Engineer: The target is a eukaryotic CipC-like antibiotic response protein, and the site lies mostly on its helices.

Its sequence is: MAWGWDESDEAHQKVYGQEKHEGKLSHELIAGAASFEAMKAWEDRQRKEGKSVKHSFAKEAISGIVGSQIDRLVETKGLDAMDAHKAKKHAEENAHEMYNEHYGRHGEEYDPSRYARHERFEGR

The starting minibinder, 63 residues long, is: PPLTLAQRDRIDDERDRRRFEAALEKQGPEDVEEMLDTMLATMRDIDRARRRALGLPTDEDEQ

Here is the predicted structure of the unmutated complex.
């Protein structure tokens, strides 16, 4: 079963939300957290710039952002290299599906002037 | 054409390099540069947000 917005949002809160997560962080949890963070930061940056972007470009940029976030989590949370590889693969696939589900439904481009900020990012 | 040396230096991950090279074949170098700029700026935004959450200085706070 593919992950999605609900699971990634929950993972993000567990990893970044200052909850004292007592258990070991799995590569799936890391992947979901990284995917959500990347999507939020990408949309915020895109809206700040005010330019449209092709969906294909957005997804490539998001893939790079996700990989970078996994690298940072490995460094700070102690994930080993094999789990880091699995987390990157999972996170990229998850982020692409999240993008397609929310942003990729209309045309070939995301246009921040035509669409509201994703409601999950309110208060975040 | 392949990525320029400057573009390759800005990208640390070989998977990202391959993605950008594929984009270059389809879209042209200006589009690839813009995509790279957005990706890197977003990474800096995340780093800034994390530093603020930890109470650390950011480059914007030094203005």
């Amino acid at each position: 079963m593919a992950w999605g917005w609900d699971e990634s949002d929950e993972a993000h809160q567990k990893v970044y939300g200052q909850e004292k997560h007592e258990g070991k962080l799995s590569h799936e949890l890391i992947a979901g957290a990284a995917s959500f963070e990347a999507m939020k930061a990408w949309e915020d940056r895109q809206r700040k710039e005010g330019k449209s972007v092709k969906h294909s470009f957005a997804k490539e940029a998001i893939s790079g952002i996700v990989g970078s976030q996994i690298d940072r989590l490995v460094e700070t949370k102690g994930l080993d290299a094999m789990d880091a590889h699995k987390a990157k693969k999972h996170a990229e696939e998850n982020a692409h599906e999240m993008y397609n589900e929310h942003y990729g439904r209309h045309g070939e481009e995301y246009d921040p002037s035509r669409y509201a900020r994703h409601e999950r990012f309110e208060g975040r | 054409p392949p990525l320029t040396l400057a573009q390759r230096d800005r990208i640390d991950d070989e998977r990202d390099r391959r993605r950008f090279e594929a984009a270059l074949e389809k879209q042209g170098p200006e589009d690839v540069e813009e995509m790279l700029d957005t990706m890197l700026a977003t990474m800096r935004d995340i780093d800034r947000a994390r530093r603020r959450a930890l109470g650390l200085p950011t480059d914007e706070d030094e203005q």

Analyst: Every structure and outcome we discuss is computed, and none comes from an experiment.

Engineer: Take R19H with T42I. In helix 1, binder Arg19 touches target Ser63 and forms salt bridges with Glu60 and Glu92. In helix 2, binder Thr42 sits against target Ala41, Trp42 and Ile65. Is this variant worth pursuing for binding?

Analyst: Not for binding, which is predicted to be about the same, so the starting design stays. The pose shifts, His19 trades the salt bridges for contact with target Gly64, and Ile42 adds target Arg45. Losses and gains may cancel.

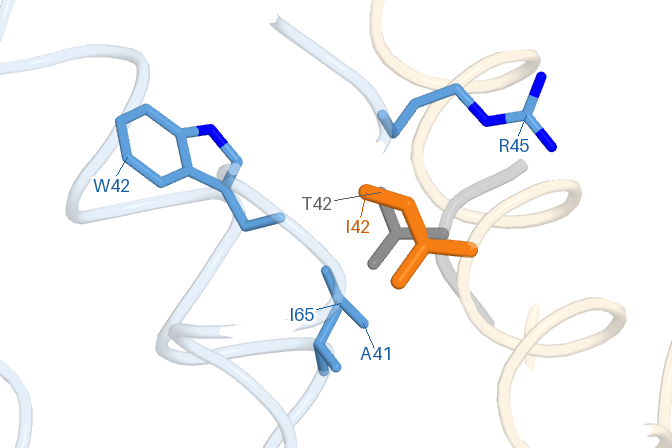
T42I is shown with target Ala41, Trp42, Arg45 and Ile65, the old side chain gray, the new one orange and the target's residues blue. Only one of the repeated predictions is pictured each time, with dashes for its possible hydrogen bonds; the discussion ignores those that don't recur across predictions.

Engineer: Tell me whether T42F alone, at that same spot, gains or loses affinity.

Analyst: It loses a great deal of predicted affinity, and the binder cannot be placed reliably. The ring is probably too bulky for this space.

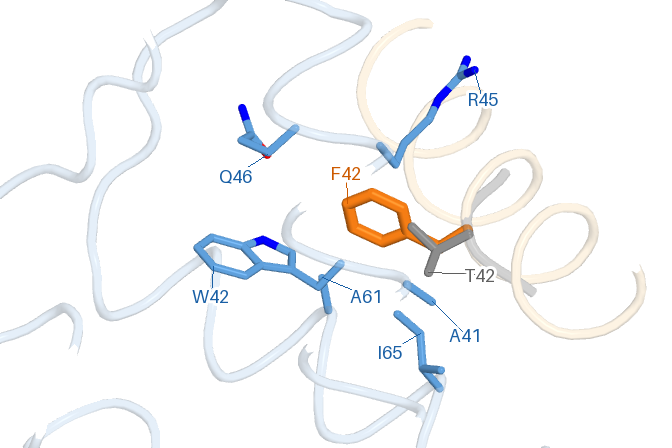
T42F is shown among target Ala41, Trp42, Arg45 and Ile65.

Engineer: Binder Arg15, in helix 1, only grazes target Lys88. Were the binder to carry R15M, how would it fare?

Analyst: Likely worse than the starting design. Met15 makes no lasting contact, while binder Met35 gains one with target Ala61. The contacts don't explain the decline.

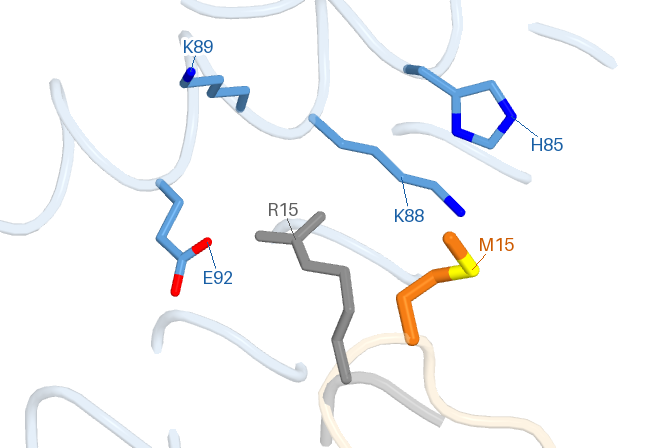
R15M is shown with target His85, Lys88, Lys89 and Glu92.

Engineer: Binder Asp16 brushes target Ser63 and Gly64, and binder Met39 lies against target Ala61, Gly64 and Ile65. Does D16Y with M39W help or hurt?

Analyst: Neither, by prediction, so the pair is not kept. Tyr16 covers target Gly64, Gly67 and Ser68 and hydrogen-bonds to the Ser68 backbone, while Trp39 loses target Ala61. One swap could be offsetting the other.

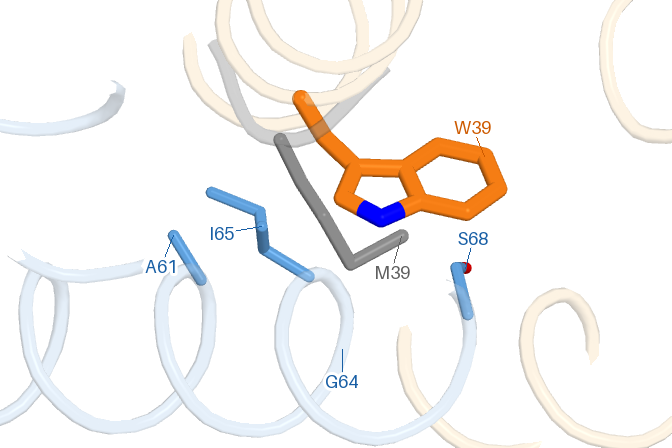
M39W is shown beside target Ala61, Gly64, Ile65 and Ser68.

Engineer: In helix 2, binder Met43 touches target Gly64, Ile65 and Ser68, and binder Asp45 pairs with target Arg45. Which binds more tightly, the variant with M43F and D45M or the best design so far?

Analyst: The best design so far, by a wide predicted margin. The variant has no dependable placement. Crowding by the rigid ring or loss of the salt bridge could be responsible.

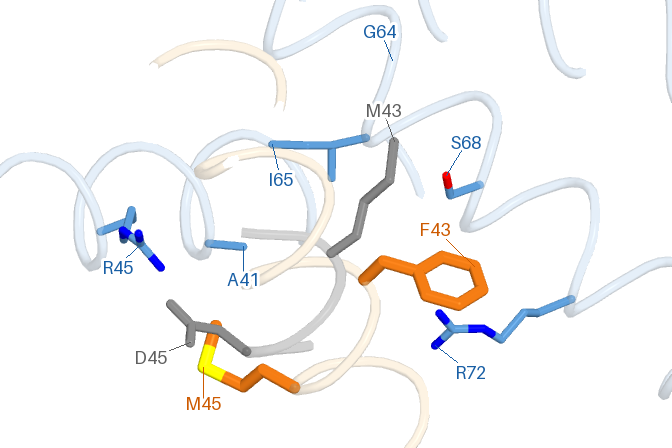
M43F and D45M are shown with target Arg45, Gly64, Ile65 and Ser68.

Engineer: Binder Met35 rests on target Phe57, and binder Met39 on target Ala61, Gly64 and Ile65. Is M35S with M39I worth pursuing?

Analyst: No, it is predicted to bind worse. The pose shifts, Ser35 holds no steady contact, and Ile39 loses target Gly64. Shorter side chains may fall short of this surface, though neither swap is isolated.

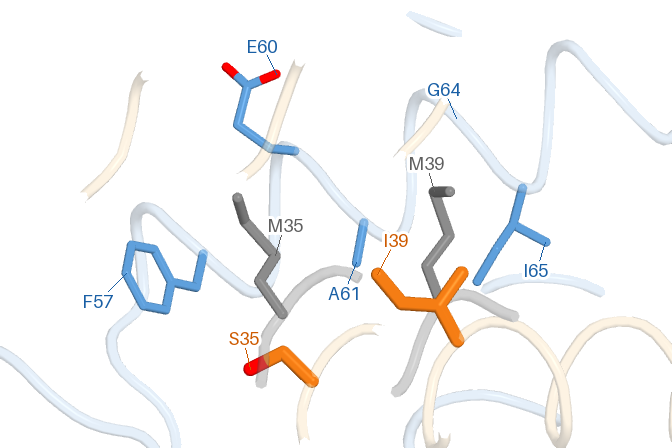
M35S and M39I are shown with target Phe57, Ala61, Gly64 and Ile65.

Engineer: Farther along helix 2, binder Ile46 contacts target Glu37, Ala41 and Gln69. Binder Arg50 touches target Tyr16 and pairs with Glu37. Does I46R with R50I gain or lose affinity?

Analyst: It loses heavily in the prediction, leaving no trustworthy bound arrangement. Burying a charge where isoleucine fitted may be costly, as may removing the salt bridge.

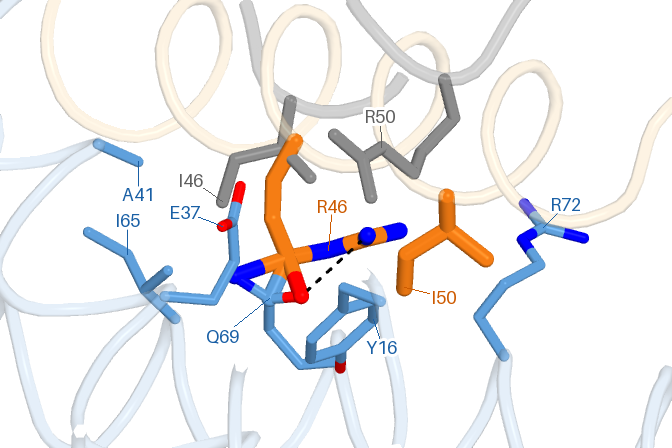
I46R and R50I are shown with target Tyr16, Glu37, Ala41 and Gln69.

Engineer: Back to binder Thr42, against target Ala41, Trp42 and Ile65. How would T42D fare?

Analyst: Likely far worse than the starting design, with no reliable pose. A carboxylate probably pays too much to shed its water among these nonpolar neighbors.

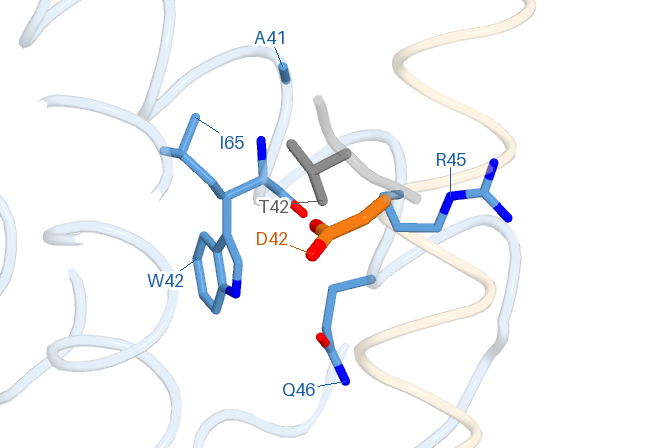
T42D, laid onto the earlier design's pose, is shown with target Ala41, Trp42, Arg45 and Ile65.

Engineer: Binder Pro29, in the loop, has no steady target contact, and binder Met35 touches target Phe57. Does P29A with M35H help or hurt?

Analyst: It helps predicted binding, and this becomes the best design so far. Ala29 and His35 both meet target Phe57, and the pose shifts, adding salt bridges from helix 1 to target Arg72 and Glu75. A more flexible loop may settle around the phenylalanine, but the credit belongs to the pair.

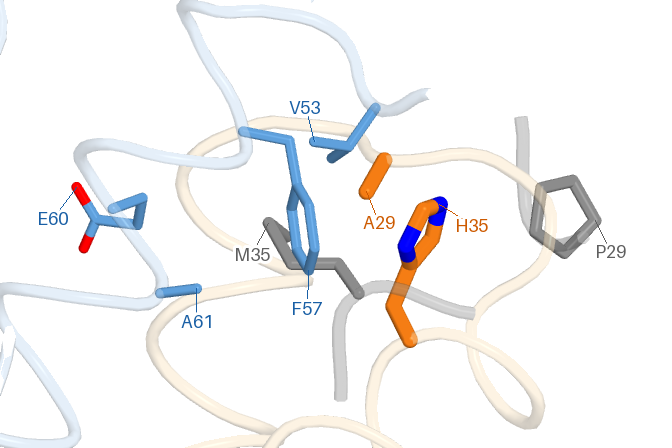
P29A and M35H are shown with target Val53, Phe57, Glu60 and Ala61.

Engineer: In that design, binder Asp16 hydrogen-bonds to target Ser68 and pairs with Arg72. Which binds more tightly, the D16Y variant or the best design so far?

Analyst: The variant is predicted to, so D16Y is carried forward. Tyr16 lies over target Gly64, Gly67, Ser68 and Asp71, hydrogen-bonding to Asp71, Lys88 and the Gly67 backbone. The glycines likely leave a flat surface for its ring. Its earlier showing alongside M39W may reflect the tryptophan or the different pose.

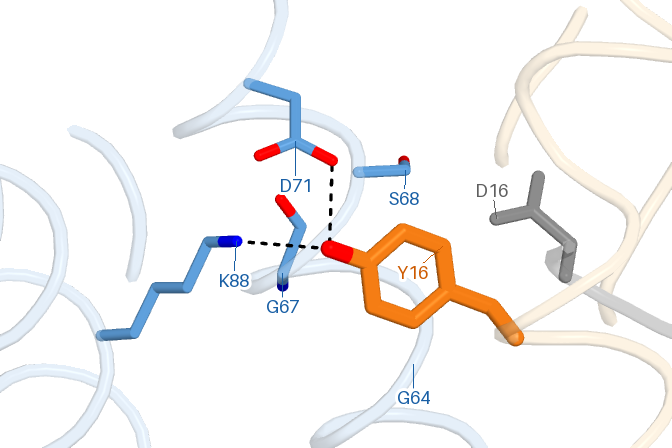
D16Y, with the old binder laid onto the new pose, is shown with target Gly64, Gly67, Ser68, Asp71 and Lys88.

Engineer: Binder Asp47 pairs with target Arg72, and binder Arg50 now sits against that same positive residue. Tell me whether D47H with R50F gains or loses affinity.

Analyst: It gains predicted affinity, and both swaps are kept. His47 touches and hydrogen-bonds to target Ser68 and Arg72, while Phe50 nestles among target Tyr16, Arg72, Leu73 and Thr76. Replacing charge repulsion with nonpolar contact plausibly helps, though the shares can't be separated.

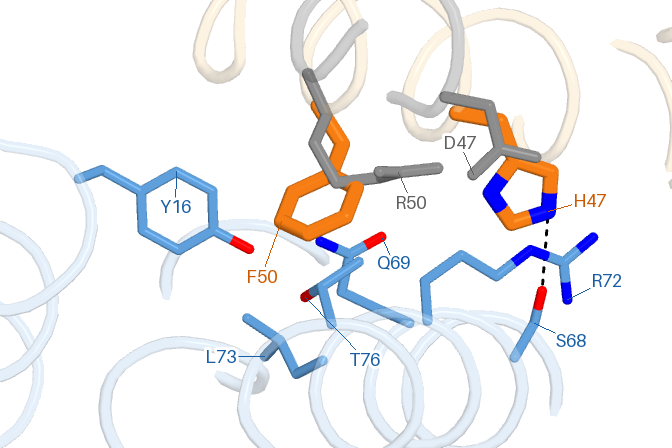
D47H and R50F are shown with target Tyr16, Ser68, Arg72, Leu73 and Thr76.

Engineer: Binder Ala41 touches target Arg45, and binder His47 holds target Ser68 and Arg72. Is A41Y with H47Q worth pursuing?

Analyst: No, it is expected to bind far worse than the best design so far. Tyr41 still meets target Arg45, and Gln47 keeps the hydrogen bonds but no longer rests against target Ser68. The lost ring or the added bulk may matter, but these modest changes hardly explain so large a drop.

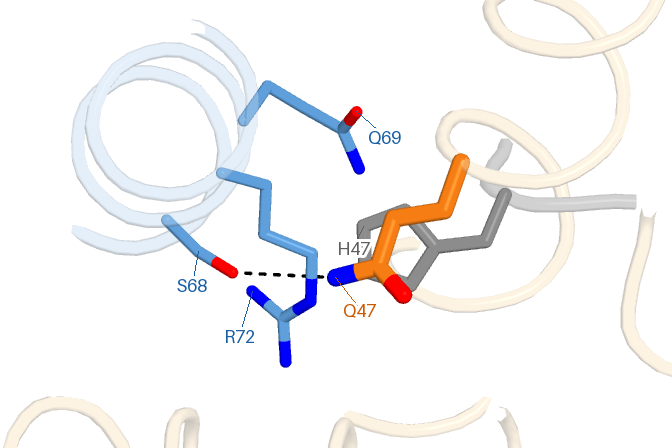
H47Q is shown with target Ser68, Gln69 and Arg72.

Engineer: Binder Asp13 bonds to target Ser68 and Arg72, and binder Tyr16 covers the glycine patch, reaching target Asp71 and Lys88. How would D13G with Y16F fare?

Analyst: Likely far worse than the best design so far. Gly13 loses contact, and Phe16 moves to target Ala61 and Ile65 without hydrogen bonds. The hydroxyl may hold the ring in place, but glycine also removes a salt bridge and could loosen the helix.

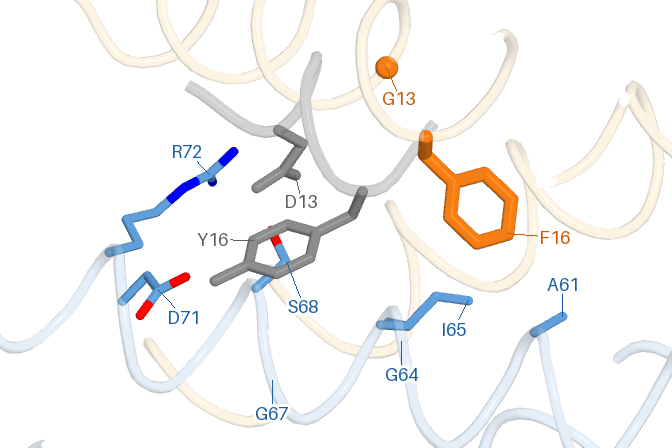
D13G and Y16F are shown with target Ala61, Ile65, Ser68, Asp71 and Arg72.

Engineer: Binder Asp12 just reaches target Arg72, and binder Glu34 lies along target Lys51 in a salt bridge. Does D12Q with E34D help or hurt?

Analyst: It hurts predicted binding. Gln12 hydrogen-bonds to target Glu75, and Asp34 keeps the salt bridge but loses the snug contact. Binder Met39 and Met43 also leave target Gly64, so looser packing may outweigh the new bond.

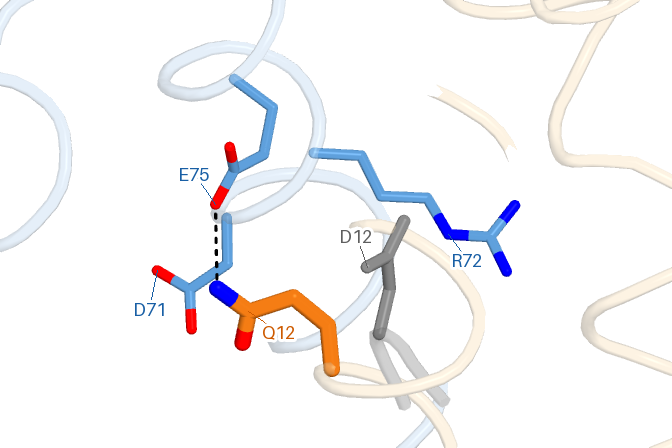
D12Q is shown with target Asp71, Arg72 and Glu75.

Engineer: Binder Thr42 now touches target Ala41, Arg45 and Ile65. Compare T42V with the best design so far: which binds more tightly?

Analyst: The best design so far, by a large computed margin. Val42 keeps those neighbors and adds target Trp42, but helix 1 loses hydrogen bonds to target Ser68 and Lys88. Local contacts don't explain this, especially as isoleucine was tolerated alongside R19H in the starting design.

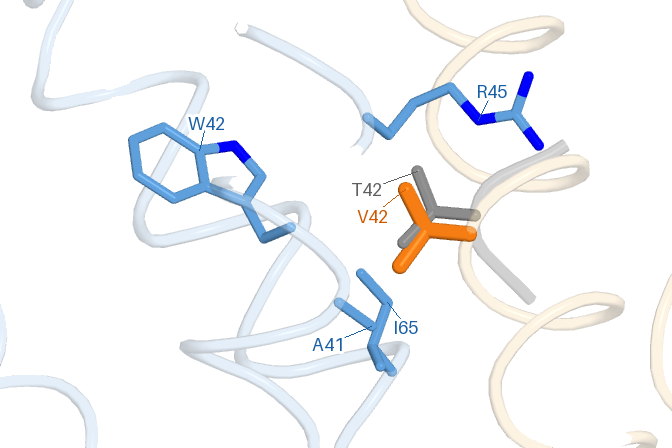
T42V is shown with target Ala41, Trp42, Arg45 and Ile65.

Engineer: Binder Phe20, in helix 1, leans on target Glu60 and Ala61, and binder Leu54, in helix 2, on target Thr76. Is F20R with L54G worth pursuing?

Analyst: No, predicted binding is far worse, and no convincing complex emerges. Both swaps remove hydrophobic side chains from the interface, and glycine may also weaken the helix.

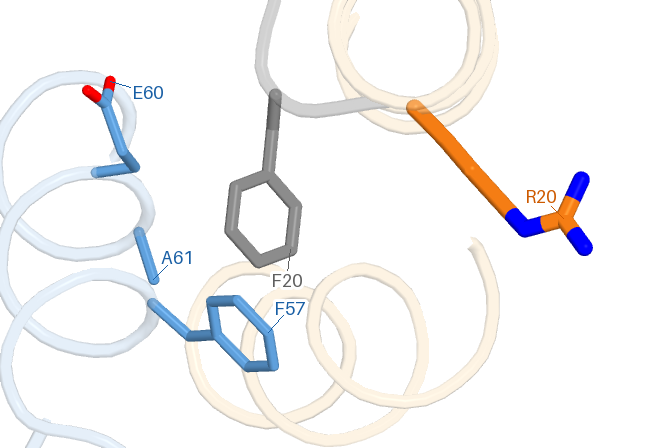
F20R, laid onto the earlier design's pose, is shown with target Phe57, Glu60 and Ala61.

Engineer: Binder His47 touches and hydrogen-bonds to target Ser68 and Arg72. Does H47N alone gain or lose affinity?

Analyst: It loses much of its predicted affinity. Asn47 holds target Arg72 but lets go of Ser68. Glutamine also lost its packing against that serine, so the histidine ring probably fills this space better than either amide.

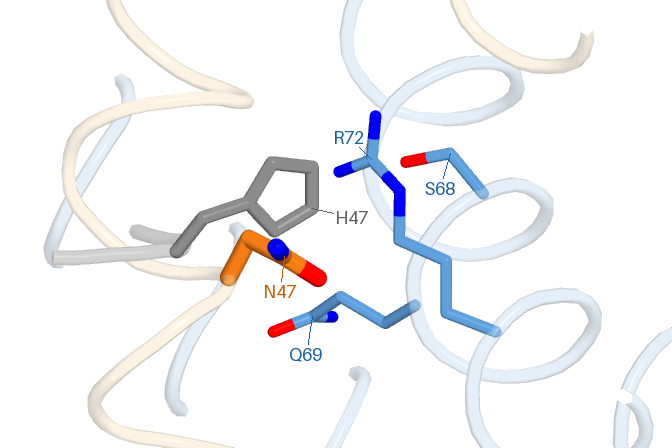
H47N is shown with target Ser68, Gln69 and Arg72.

Engineer: Binder Tyr16 spans target Gly64, Gly67 and Ser68 and bonds to Asp71 and Lys88. Were the binder to carry Y16N, how would it fare?

Analyst: Likely far worse than the best design so far. Asn16 touches only target Gly64, and the hydrogen bonds are gone. Like the original aspartate, it seems too short to cover the patch and reach the polar groups beyond.

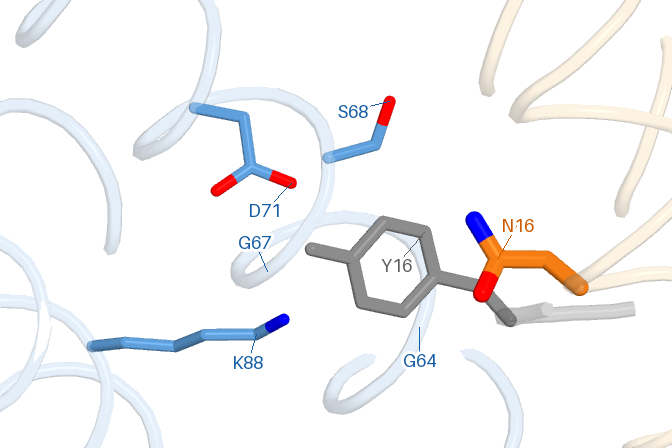
Y16N is shown with target Gly64, Gly67, Ser68, Asp71 and Lys88.

Engineer: Which design is best overall?

Analyst: The one carrying D16Y, P29A, M35H, D47H and R50F. It is predicted to bind far better than the start, with a confidently modelled interface.

Its sequence is: PPLTLAQRDRIDDERYRRRFEAALEKQGAEDVEEHLDTMLATMRDIHRAFRRALGLPTDEDEQ

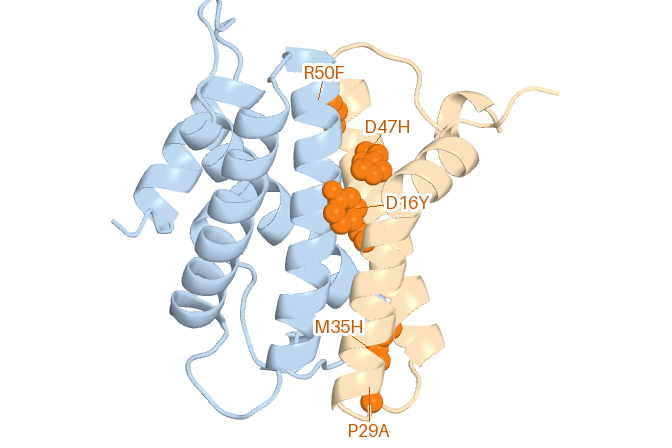
The final complex is shown with the target pale blue, the binder pale orange and the side chains that differ from the start as orange spheres.

Engineer: What does this target want from a binder?

Analyst: The predictions favor tyrosine at binder position 16, its ring over target Gly64 and Gly67 and its hydroxyl near polar partners. They favor histidine at 47, spanning target Ser68 and Arg72, together with phenylalanine at 50 beside target Tyr16 and Leu73. Binder Ala29 and His35, as a pair, suit target Phe57.

They also favor keeping the binder's hydrophobic Phe20, Met39, Met43, Ile46 and Leu54, and its acidic Asp13, Glu34 and Asp45 opposite target Arg72, Lys51 and Arg45 respectively, though that evidence comes from paired swaps. Binder Thr42 and Arg15 are best left alone. They disfavor an aromatic ring or a negative charge at binder position 42, amides at 47 and short side chains at 16. Even a swap as mild as threonine to valine can carry a large predicted cost.